# Reading an antibody interface on a DUF177 domain protein

## The target and its site

The target is a DUF177 domain-containing protein from Acholeplasmataceae, and the sequence here may be only one domain of it.

Target sequence: MKWSLQQLKKFNNEVHEFSYEPNLKARTLETHDILDIKSLHVEGTLKEISFNRFEVLFTITGILVLEDAVTLEEIDYPVDLECEEICDTQMNADEDIYFIEKNTLDLDELVWINIILHKPMRVSNSD

The binder is an antibody Fv, a heavy-chain variable domain (HC) paired with a light-chain one (LC). Residues are numbered straight along each chain, not by an antibody scheme.

Starting design: VH: QVQLVQSGAEVKKPGASVKVSCKASGYRILQLDIHWVRQAPGQRLEWMGWILNGFSSAKYSQKFQGRVTITRDTSASTAYMELSSLRSEDTAVYYCAGSIDEDEPFGYLAYWGQGTLVTVSS VL: DIQMTQSPSTLSASVGDRVTITCRASQSVEIYVAWYQQKPGKAPKLLIYDIDKLQSGVPSRFSGSGSGTEFTLTISSLQPDDFATYYCQQEYDSSSTFGQGTKVEIK

Predicted starting complex, target first:
Amino acid sequence: MKWSLQQLKKFNNEVHEFSYEPNLKARTLETHDILDIKSLHVEGTLKEISFNRFEVLFTITGILVLEDAVTLEEIDYPVDLECEEICDTQMNADEDIYFIEKNTLDLDELVWINIILHKPMRVSNSD
Amino acid sequence: QVQLVQSGAEVKKPGASVKVSCKASGYRILQLDIHWVRQAPGQRLEWMGWILNGFSSAKYSQKFQGRVTITRDTSASTAYMELSSLRSEDTAVYYCAGSIDEDEPFGYLAYWGQGTLVTVSS
Amino acid sequence: DIQMTQSPSTLSASVGDRVTITCRASQSVEIYVAWYQQKPGKAPKLLIYDIDKLQSGVPSRFSGSGSGTEFTLTISSLQPDDFATYYCQQEYDSSSTFGQGTKVEIK
Repeated sequence: MKWSLQQLKKFNNEVHEFSYEPNLKARTLETHDILDIKSLHVEGTLKEISFNRFEVLFTITGILVLEDAVTLEEIDYPVDLECEEICDTQMNADEDIYFIEKNTLDLDELVWINIILHKPMRVSNSD
Repeated sequence: QVQLVQSGAEVKKPGASVKVSCKASGYRILQLDIHWVRQAPGQRLEWMGWILNGFSSAKYSQKFQGRVTITRDTSASTAYMELSSLRSEDTAVYYCAGSIDEDEPFGYLAYWGQGTLVTVSS
Repeated sequence: DIQMTQSPSTLSASVGDRVTITCRASQSVEIYVAWYQQKPGKAPKLLIYDIDKLQSGVPSRFSGSGSGTEFTLTISSLQPDDFATYYCQQEYDSSSTFGQGTKVEIK
């Protein structure tokens, strides 16, 4: 799911609710440890907090298929993440922000980044 | 290809309401931004409002605020526009239109329904 | 609301003619201008977006130009299929205003 800056600028500064089921299965090929994604659901809110600066609050729920670090078998790993992202058209190296590149807010990318940052580095049922 | 198929023509009396449906071909209604645009006979196109992909709330033209409701049913792959308190000047062809966020560009009216004639007469 | 004013309202032309239609915005709309073609009894068709970008499947004889508040649609060599009404639209703000239209008629 993507939104253009043009689409977002048509909102007023109120809080707006969104939800969707991202399809990120192809992104698993970018990793060595995520074998598949069985389901993902995202719910959240978006608000413009200052000029071209947006606060995106969202939850990611679903099931990742990870490789067992000991047996090398598949593990269904449930995810339930609460995320906050500040998105801005201006880069600032001193802030933890998502850069809105080419006037596009890519929500799939926000979801993917948060999955990668919060998934376990190593998982095993024998642990 | 995305295709938008609208409900059939309707005849209404002043003071009634009308609800026009817009069904998307395929499974992608949640990923479409859906706009509603009307055209009275011999008149320009008039934007009424929209519902952005993924969002639960719609945004309306100031002219129609309070009379129009735009909704989406993702399980039916269908968007709806309801216009209340109908008047004779609401006689028009009503279009649904939109884009898909996988196209370049998106956010313009790339896909259009066939139109729904709504006639308001006493 | 941002007003979009088209000129001319009606244009008579022959097959092979170069046709130019103008649209003026009441304030800057940056790049957020689209052009549509509409034939009687049919839905509009997107031709041009972001001032000068051609929608997929639209013939290359259609082009757009402009900046700020003044925009043009050009048909380099008018064809029989091009007799229609043309609308500009701004997508800069939530009014999403259309121009009043330009009818291109056979001379």

The site combines a strand near the target's N-terminus (K2, W3, S4), one face of a helix (Q6, Q7, K10, F11) and a second strand (H16 to Y20), with L46 close by. It is a mixed surface: W3, F11, F18 and L46 offer greasy area, K2 and K10 carry positive charge, and the strands expose backbone that can hydrogen bond.

HC covers most of this. Its second loop, CDR-H2, lies over the greasy patch and pairs with the second strand, while LC reaches the helix at Q6 and K10. The structures and the binding outcomes below are all computed; none has been measured. Each trial alters the running best, and a change is kept only if it is predicted to improve on it.

## The light chain's third loop

Trial 1 is E91->Y in LC. E91 sits in CDR-L3, where its backbone hydrogen bonds to the target's Q6 and its acidic side chain forms a salt bridge with the target's K10. Tyrosine is larger, aromatic and uncharged.

The predicted binding outcome for E91->Y, with the running best as the point of comparison, is a loss. Y91 keeps only a backbone hydrogen bond, now to K10. Elsewhere, HC D101 lets go of K2 and LC S96 loses its hydrogen bond to K10. The likely reason is charge: tyrosine cannot replace an acid facing a lysine. The running best is still the starting design.

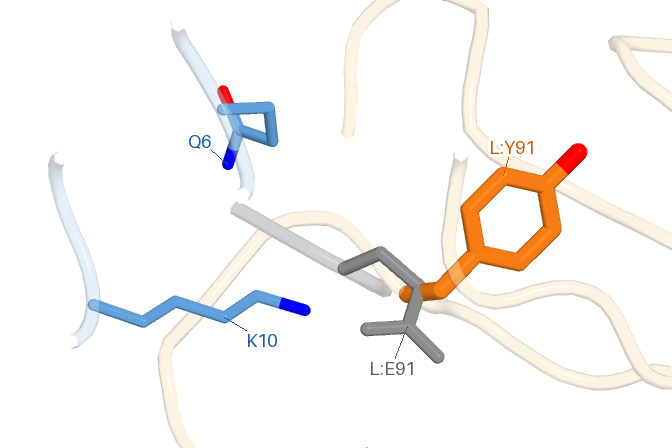
LC E91->Y beside target residues Q6 and K10, with the old side chain in gray, the new one in orange and the target in blue. Here and below, any dashes link polar atoms that lie close in one sampled model; some don't hold up in repeat predictions, and the text doesn't count them.

## The first heavy-chain loop

Trial 2 moves to CDR-H1 with L30->M in HC. L30 rests against the target's Y20, and methionine is also greasy, but longer and more flexible.

Adding L30->M to the binder should, by prediction, make binding no different. M30 only grazes S19, so the contact with Y20 goes without a visible penalty. Perhaps one greasy side chain does roughly the work of another at this spot. L30 stays.

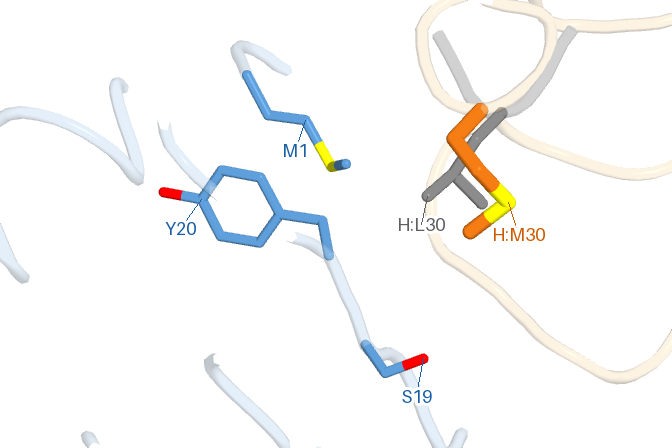
HC L30->M near target residues M1, S19 and Y20.

Trial 3 takes the same position to the other extreme, L30->G, which removes the side chain altogether. The comparison is again with L30 lying against Y20.

Against the target, the L30->G variant is predicted to perform worse than the running best. G30 has no lasting contact, and the neighboring N53 in CDR-H2 loses its side-chain hydrogen bond to the backbone of K2. Taken with the methionine result, this suggests that some side-chain bulk is useful here, though its exact shape matters less. The change is dropped.

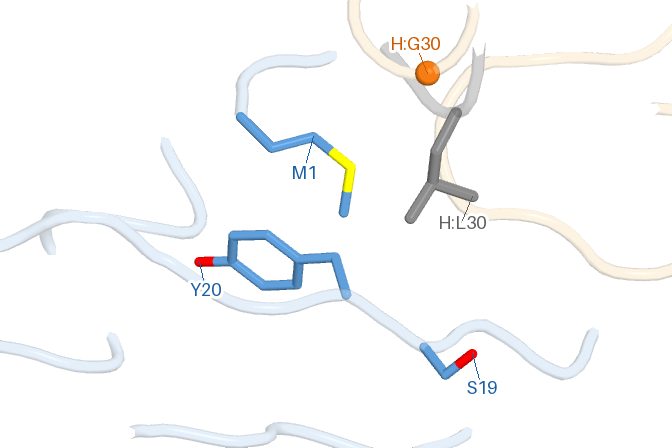
HC L30->G near target residues M1, S19 and Y20.

## Where the first and second heavy-chain loops meet

Trial 4 is G54->Q in HC. G54 is in CDR-H2 and has no side chain; its contribution is a backbone-to-backbone hydrogen bond with the target's S19. Glutamine brings a long polar side chain.

Mutant G54->Q; the predicted target binding is severely diminished. The model does not place Q54 reliably, so its contacts can't be read. Size is the probable problem, since a long side chain may not fit where the backbone itself meets the strand. G54 is retained.

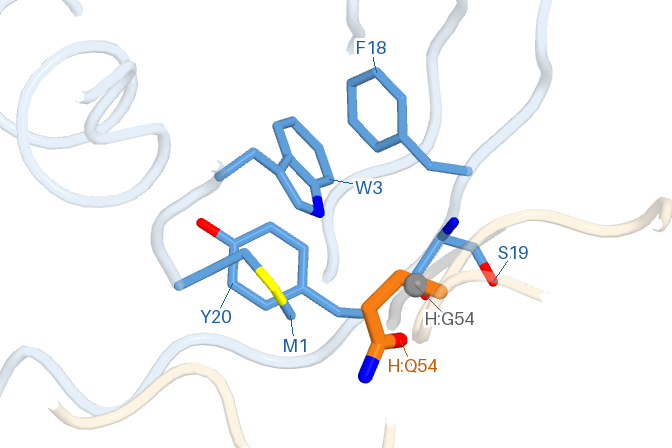
HC G54->Q near target residues M1, W3, F18, S19 and Y20.

Trial 5 is D33->Y in HC, back in CDR-H1. D33 hydrogen bonds to the target's Q7. The change trades a small acid for a bulky aromatic ring.

Carrying D33->Y, the binder is modelled as forming an interaction with the target that is far weaker than that of the running best. Y33 still lies against Q7, but the hydrogen bond is gone, and L30 loses its hold on Y20. It seems that a polar partner such as Q7 is better served by a compact hydrogen-bonding group than by bulk. D33 remains.

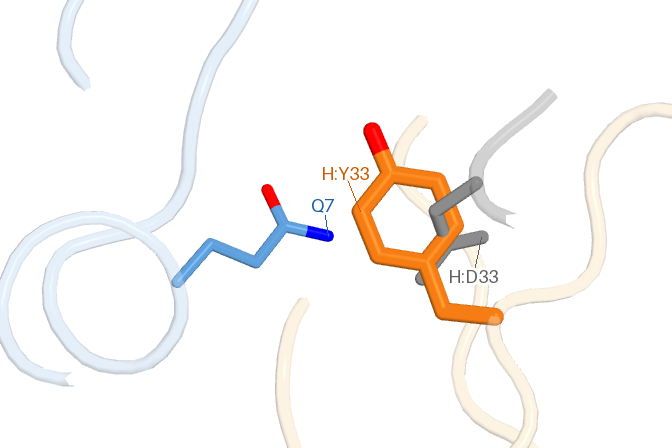
HC D33->Y beside target residue Q7.

Trial 6 is Q31->Y in HC, between the two CDR-H1 positions already visited. Q31 has no lasting contact with the target, although M1 and Y20 are nearby. Tyrosine adds a broad aromatic surface.

Q31->Y in the binder, when compared with the running best, is predicted to produce tighter binding. Y31 settles against M1 and Y20, and K59 in CDR-H2 gains a side-chain hydrogen bond to the backbone of K10. The probable reason is that an aromatic ring suits these two neighbors, where glutamine offered nothing steady. This change is carried forward, so the running best now has Y31.

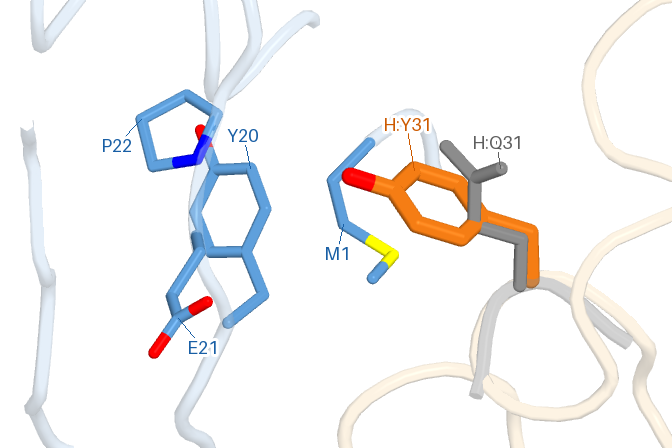
HC Q31->Y near target residues M1, Y20, E21 and P22.

## The light chain beside the helix

Trial 7 is Y92->F in LC, next door to E91 in CDR-L3. Y92 makes a backbone hydrogen bond to the target's Q6. Phenylalanine is the same ring without the hydroxyl.

The predicted binding outcome for Y92->F, with the running best as the point of comparison, is a wash. F92 no longer shows the bond to Q6 and merely brushes K10. The hydroxyl was making no contact of its own, which may be why its removal costs nothing. Y92 stays.

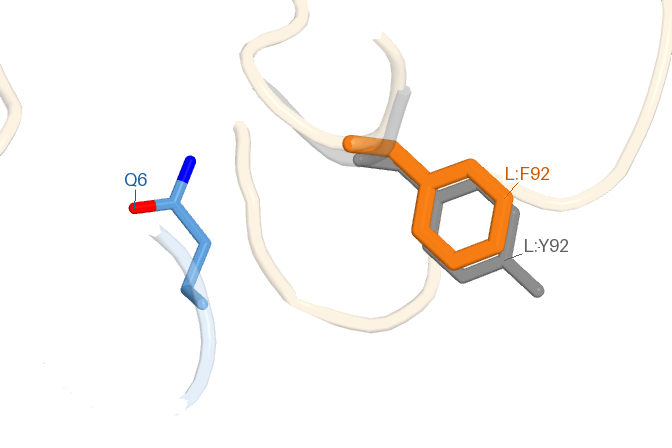
LC Y92->F beside target residue Q6.

## The heavy chain's second loop

Trial 8 is W50->V in HC. W50 opens the CDR-H2 contact, its wide ring system lying against Q7, K10 and F11 of the target's helix. Valine is greasy too, but much smaller.

Adding W50->V to the binder should, by prediction, make binding no different. V50 keeps only F11. Around it, L52 loses W3, F55 loses L46 and K59 loses its bond to K10, while Y31 gains a side-chain hydrogen bond to the backbone of E21, and G107 and Y108 in CDR-H3 both pick up Q6. These gains may offset the losses, but the contacts don't settle it. W50 is kept.

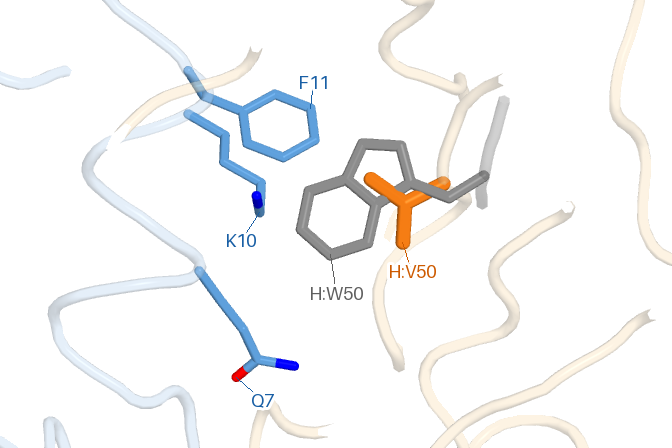
HC W50->V near target residues Q7, K10 and F11.

Trial 9 is F55->L in HC. F55 sits at the center of the greasy patch, touching W3, H16, E17, F18 and L46. Leucine is still greasy, but smaller and not aromatic.

Against the target, the F55->L variant is predicted to perform worse than the running best. L55 holds W3, H16 and F18 but gives up E17 and L46. The simplest inference is size: leucine covers less of a patch that the phenylalanine spans. F55 stays.

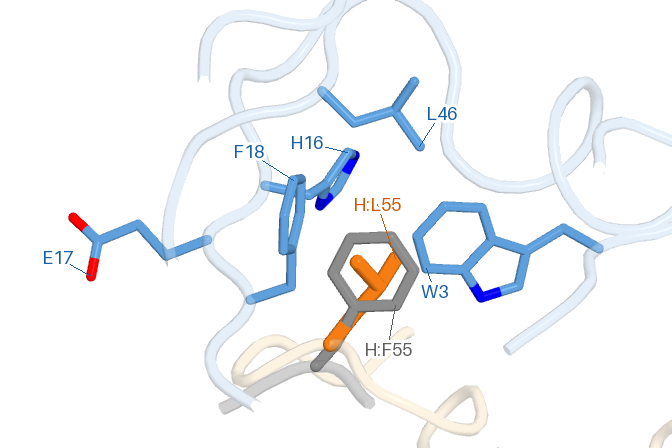
HC F55->L near target residues W3, H16, E17, F18 and L46.

Trial 10 is L52->R in HC. L52 lies against W3, Q7 and F11. Arginine is long and positively charged.

Mutant L52->R; the predicted target binding is severely diminished. R52 touches Q7 and hydrogen bonds through its side chain to the Q7 backbone, but W3 and F11 are lost and its charge sits near that of K10. Other contacts shift as well: K59 exchanges its bond to K10 for a salt bridge with E14, F55 loses L46, and LC S96 loses K10. A positive charge is likely a poor fit between greasy residues and a lysine. L52 remains.

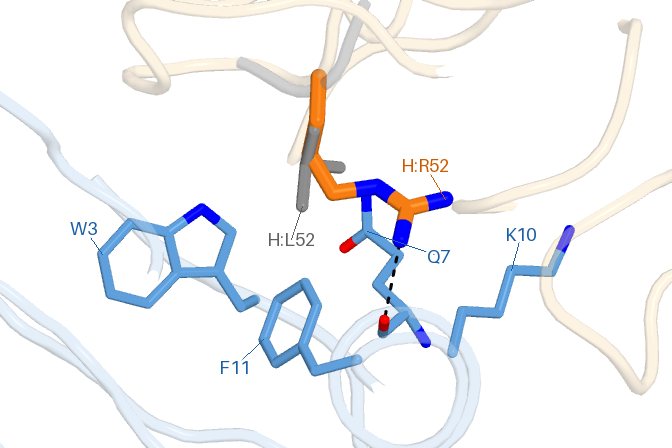
HC L52->R near target residues W3, Q7, K10 and F11.

Trial 11 is K59->V in HC, at the far end of CDR-H2. K59 hydrogen bonds through its side chain to the backbone of K10. Valine gives up both the charge and the reach.

Carrying K59->V, the binder is modelled as forming an interaction with the target that matches that of the running best. V59 rests against F11 instead. G107 and Y108 gain contacts with Q6, while LC E91 trades its backbone bond to Q6 for side-by-side contact. A greasy contact may simply stand in for the polar one. K59 stays.

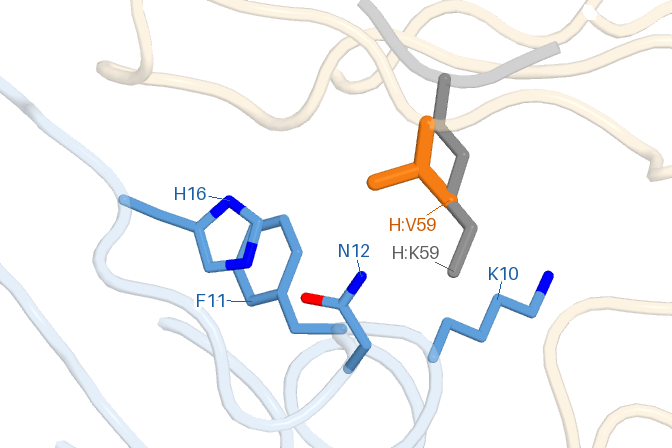
HC K59->V near target residues K10, F11, N12 and H16.

Trial 12 is S56->T in HC. S56 pairs backbone to backbone with the target's E17. Threonine keeps the hydroxyl and adds a methyl group.

S56->T in the binder, when compared with the running best, is predicted to produce equivalent binding. T56 keeps the pairing, adds a side-chain hydrogen bond to the backbone of E17 and touches F18. LC E91 also gains contact with Q6, but F55 loses L46. More contacts bring no predicted benefit, and the structure does not say why. S56 is retained.

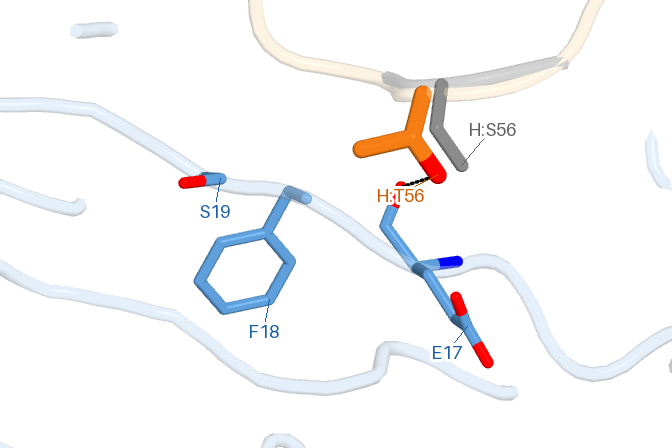
HC S56->T near target residues E17, F18 and S19.

## The heavy chain's third loop

Trial 13 is F106->A in HC. F106, in CDR-H3, lies against K2, W3 and Q7. Alanine removes nearly all of that side chain.

The predicted binding outcome for F106->A, with the running best as the point of comparison, is a gain. A106 makes a backbone hydrogen bond to S4, E102 comes to rest against K2, and LC E91 adds a hydrogen bond to Q6. Possibly the smaller residue leaves room for these polar contacts, worth more here than the ring's surface. The running best now carries Y31 and A106.

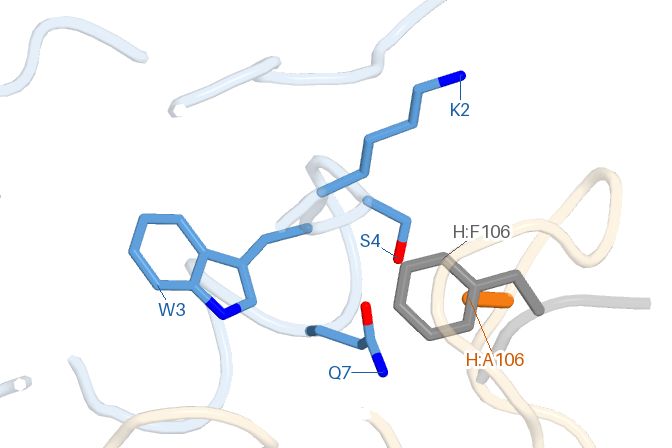
HC F106->A near target residues K2, W3, S4 and Q7.

## The outer edge of the first heavy-chain loop

Trial 14 is R28->Y in HC. R28 sits at the rim of CDR-H1 and just grazes the target's E21. Tyrosine swaps the charge for an aromatic ring.

Adding R28->Y to the binder should, by prediction, make binding no different. Y28 has no steady contact. So little was touching at this position that there was probably little to lose. R28 stays.

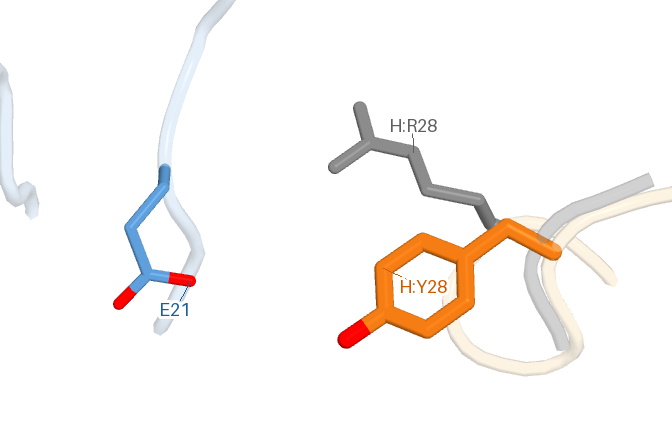
HC R28->Y beside target residue E21.

Trial 15 is Y31->R in HC, at the position altered in trial 6. Y31 lies against M1 and Y20. Arginine is long, flexible and positively charged, with the target's acidic E21 and D108 in the neighborhood.

Against the target, the Y31->R variant is predicted to perform worse than the running best. R31 skims M1, Y20, E21, P22, N23 and D108 without settling on any of them. Nearby acids evidently don't make up for the lost aromatic contact, in keeping with the earlier change from glutamine. Y31 stays.

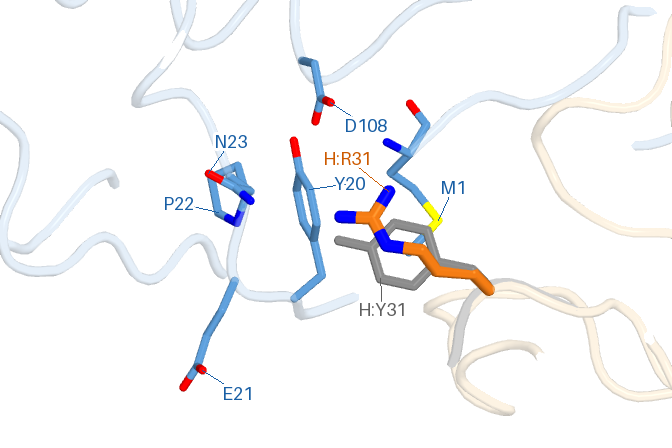
HC Y31->R near target residues M1, Y20, E21, P22, N23 and D108.

## The design that remains

The overall best is the starting design with two HC changes, Q31->Y plus F106->A. It is predicted to bind far better than the start, and its modelled interface is confident.

Final design: VH: QVQLVQSGAEVKKPGASVKVSCKASGYRILYLDIHWVRQAPGQRLEWMGWILNGFSSAKYSQKFQGRVTITRDTSASTAYMELSSLRSEDTAVYYCAGSIDEDEPAGYLAYWGQGTLVTVSS VL: DIQMTQSPSTLSASVGDRVTITCRASQSVEIYVAWYQQKPGKAPKLLIYDIDKLQSGVPSRFSGSGSGTEFTLTISSLQPDDFATYYCQQEYDSSSTFGQGTKVEIK

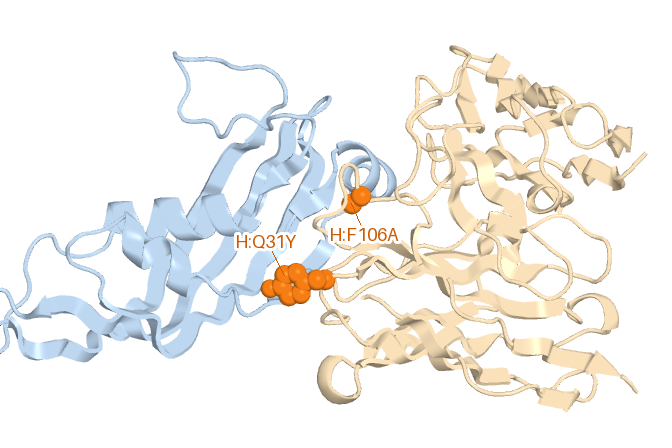
The whole final complex, with the target in pale blue, the binder in pale orange and the side chains that differ from the start as orange spheres.

## What this target wants from a binder

The predictions favor a greasy, well-filled CDR-H2. F55 should stay large and aromatic over W3, F18 and L46, and L52 should stay greasy, with positive charge kept away from K10. G54 is best left without a side chain where the backbone meets S19. W50, S56 and K59 each tolerated the one replacement tried, so their present side chains look less critical.

In CDR-H1, position 31 favors an aromatic ring against M1 and Y20 over either glutamine or arginine. Position 30 wants some greasy bulk, and D33 should keep its compact hydrogen-bonding group for Q7. Position 28 appears to matter little.

In CDR-H3, a small residue at 106 is favored over phenylalanine, alongside acidic residues D101 and E102 near K2. On LC, E91 should keep its negative charge for K10, while Y92 can lose its hydroxyl. These lessons rest on one to three side chains per position, and most were drawn before F106->A joined the design, so they are best treated as predictions to test.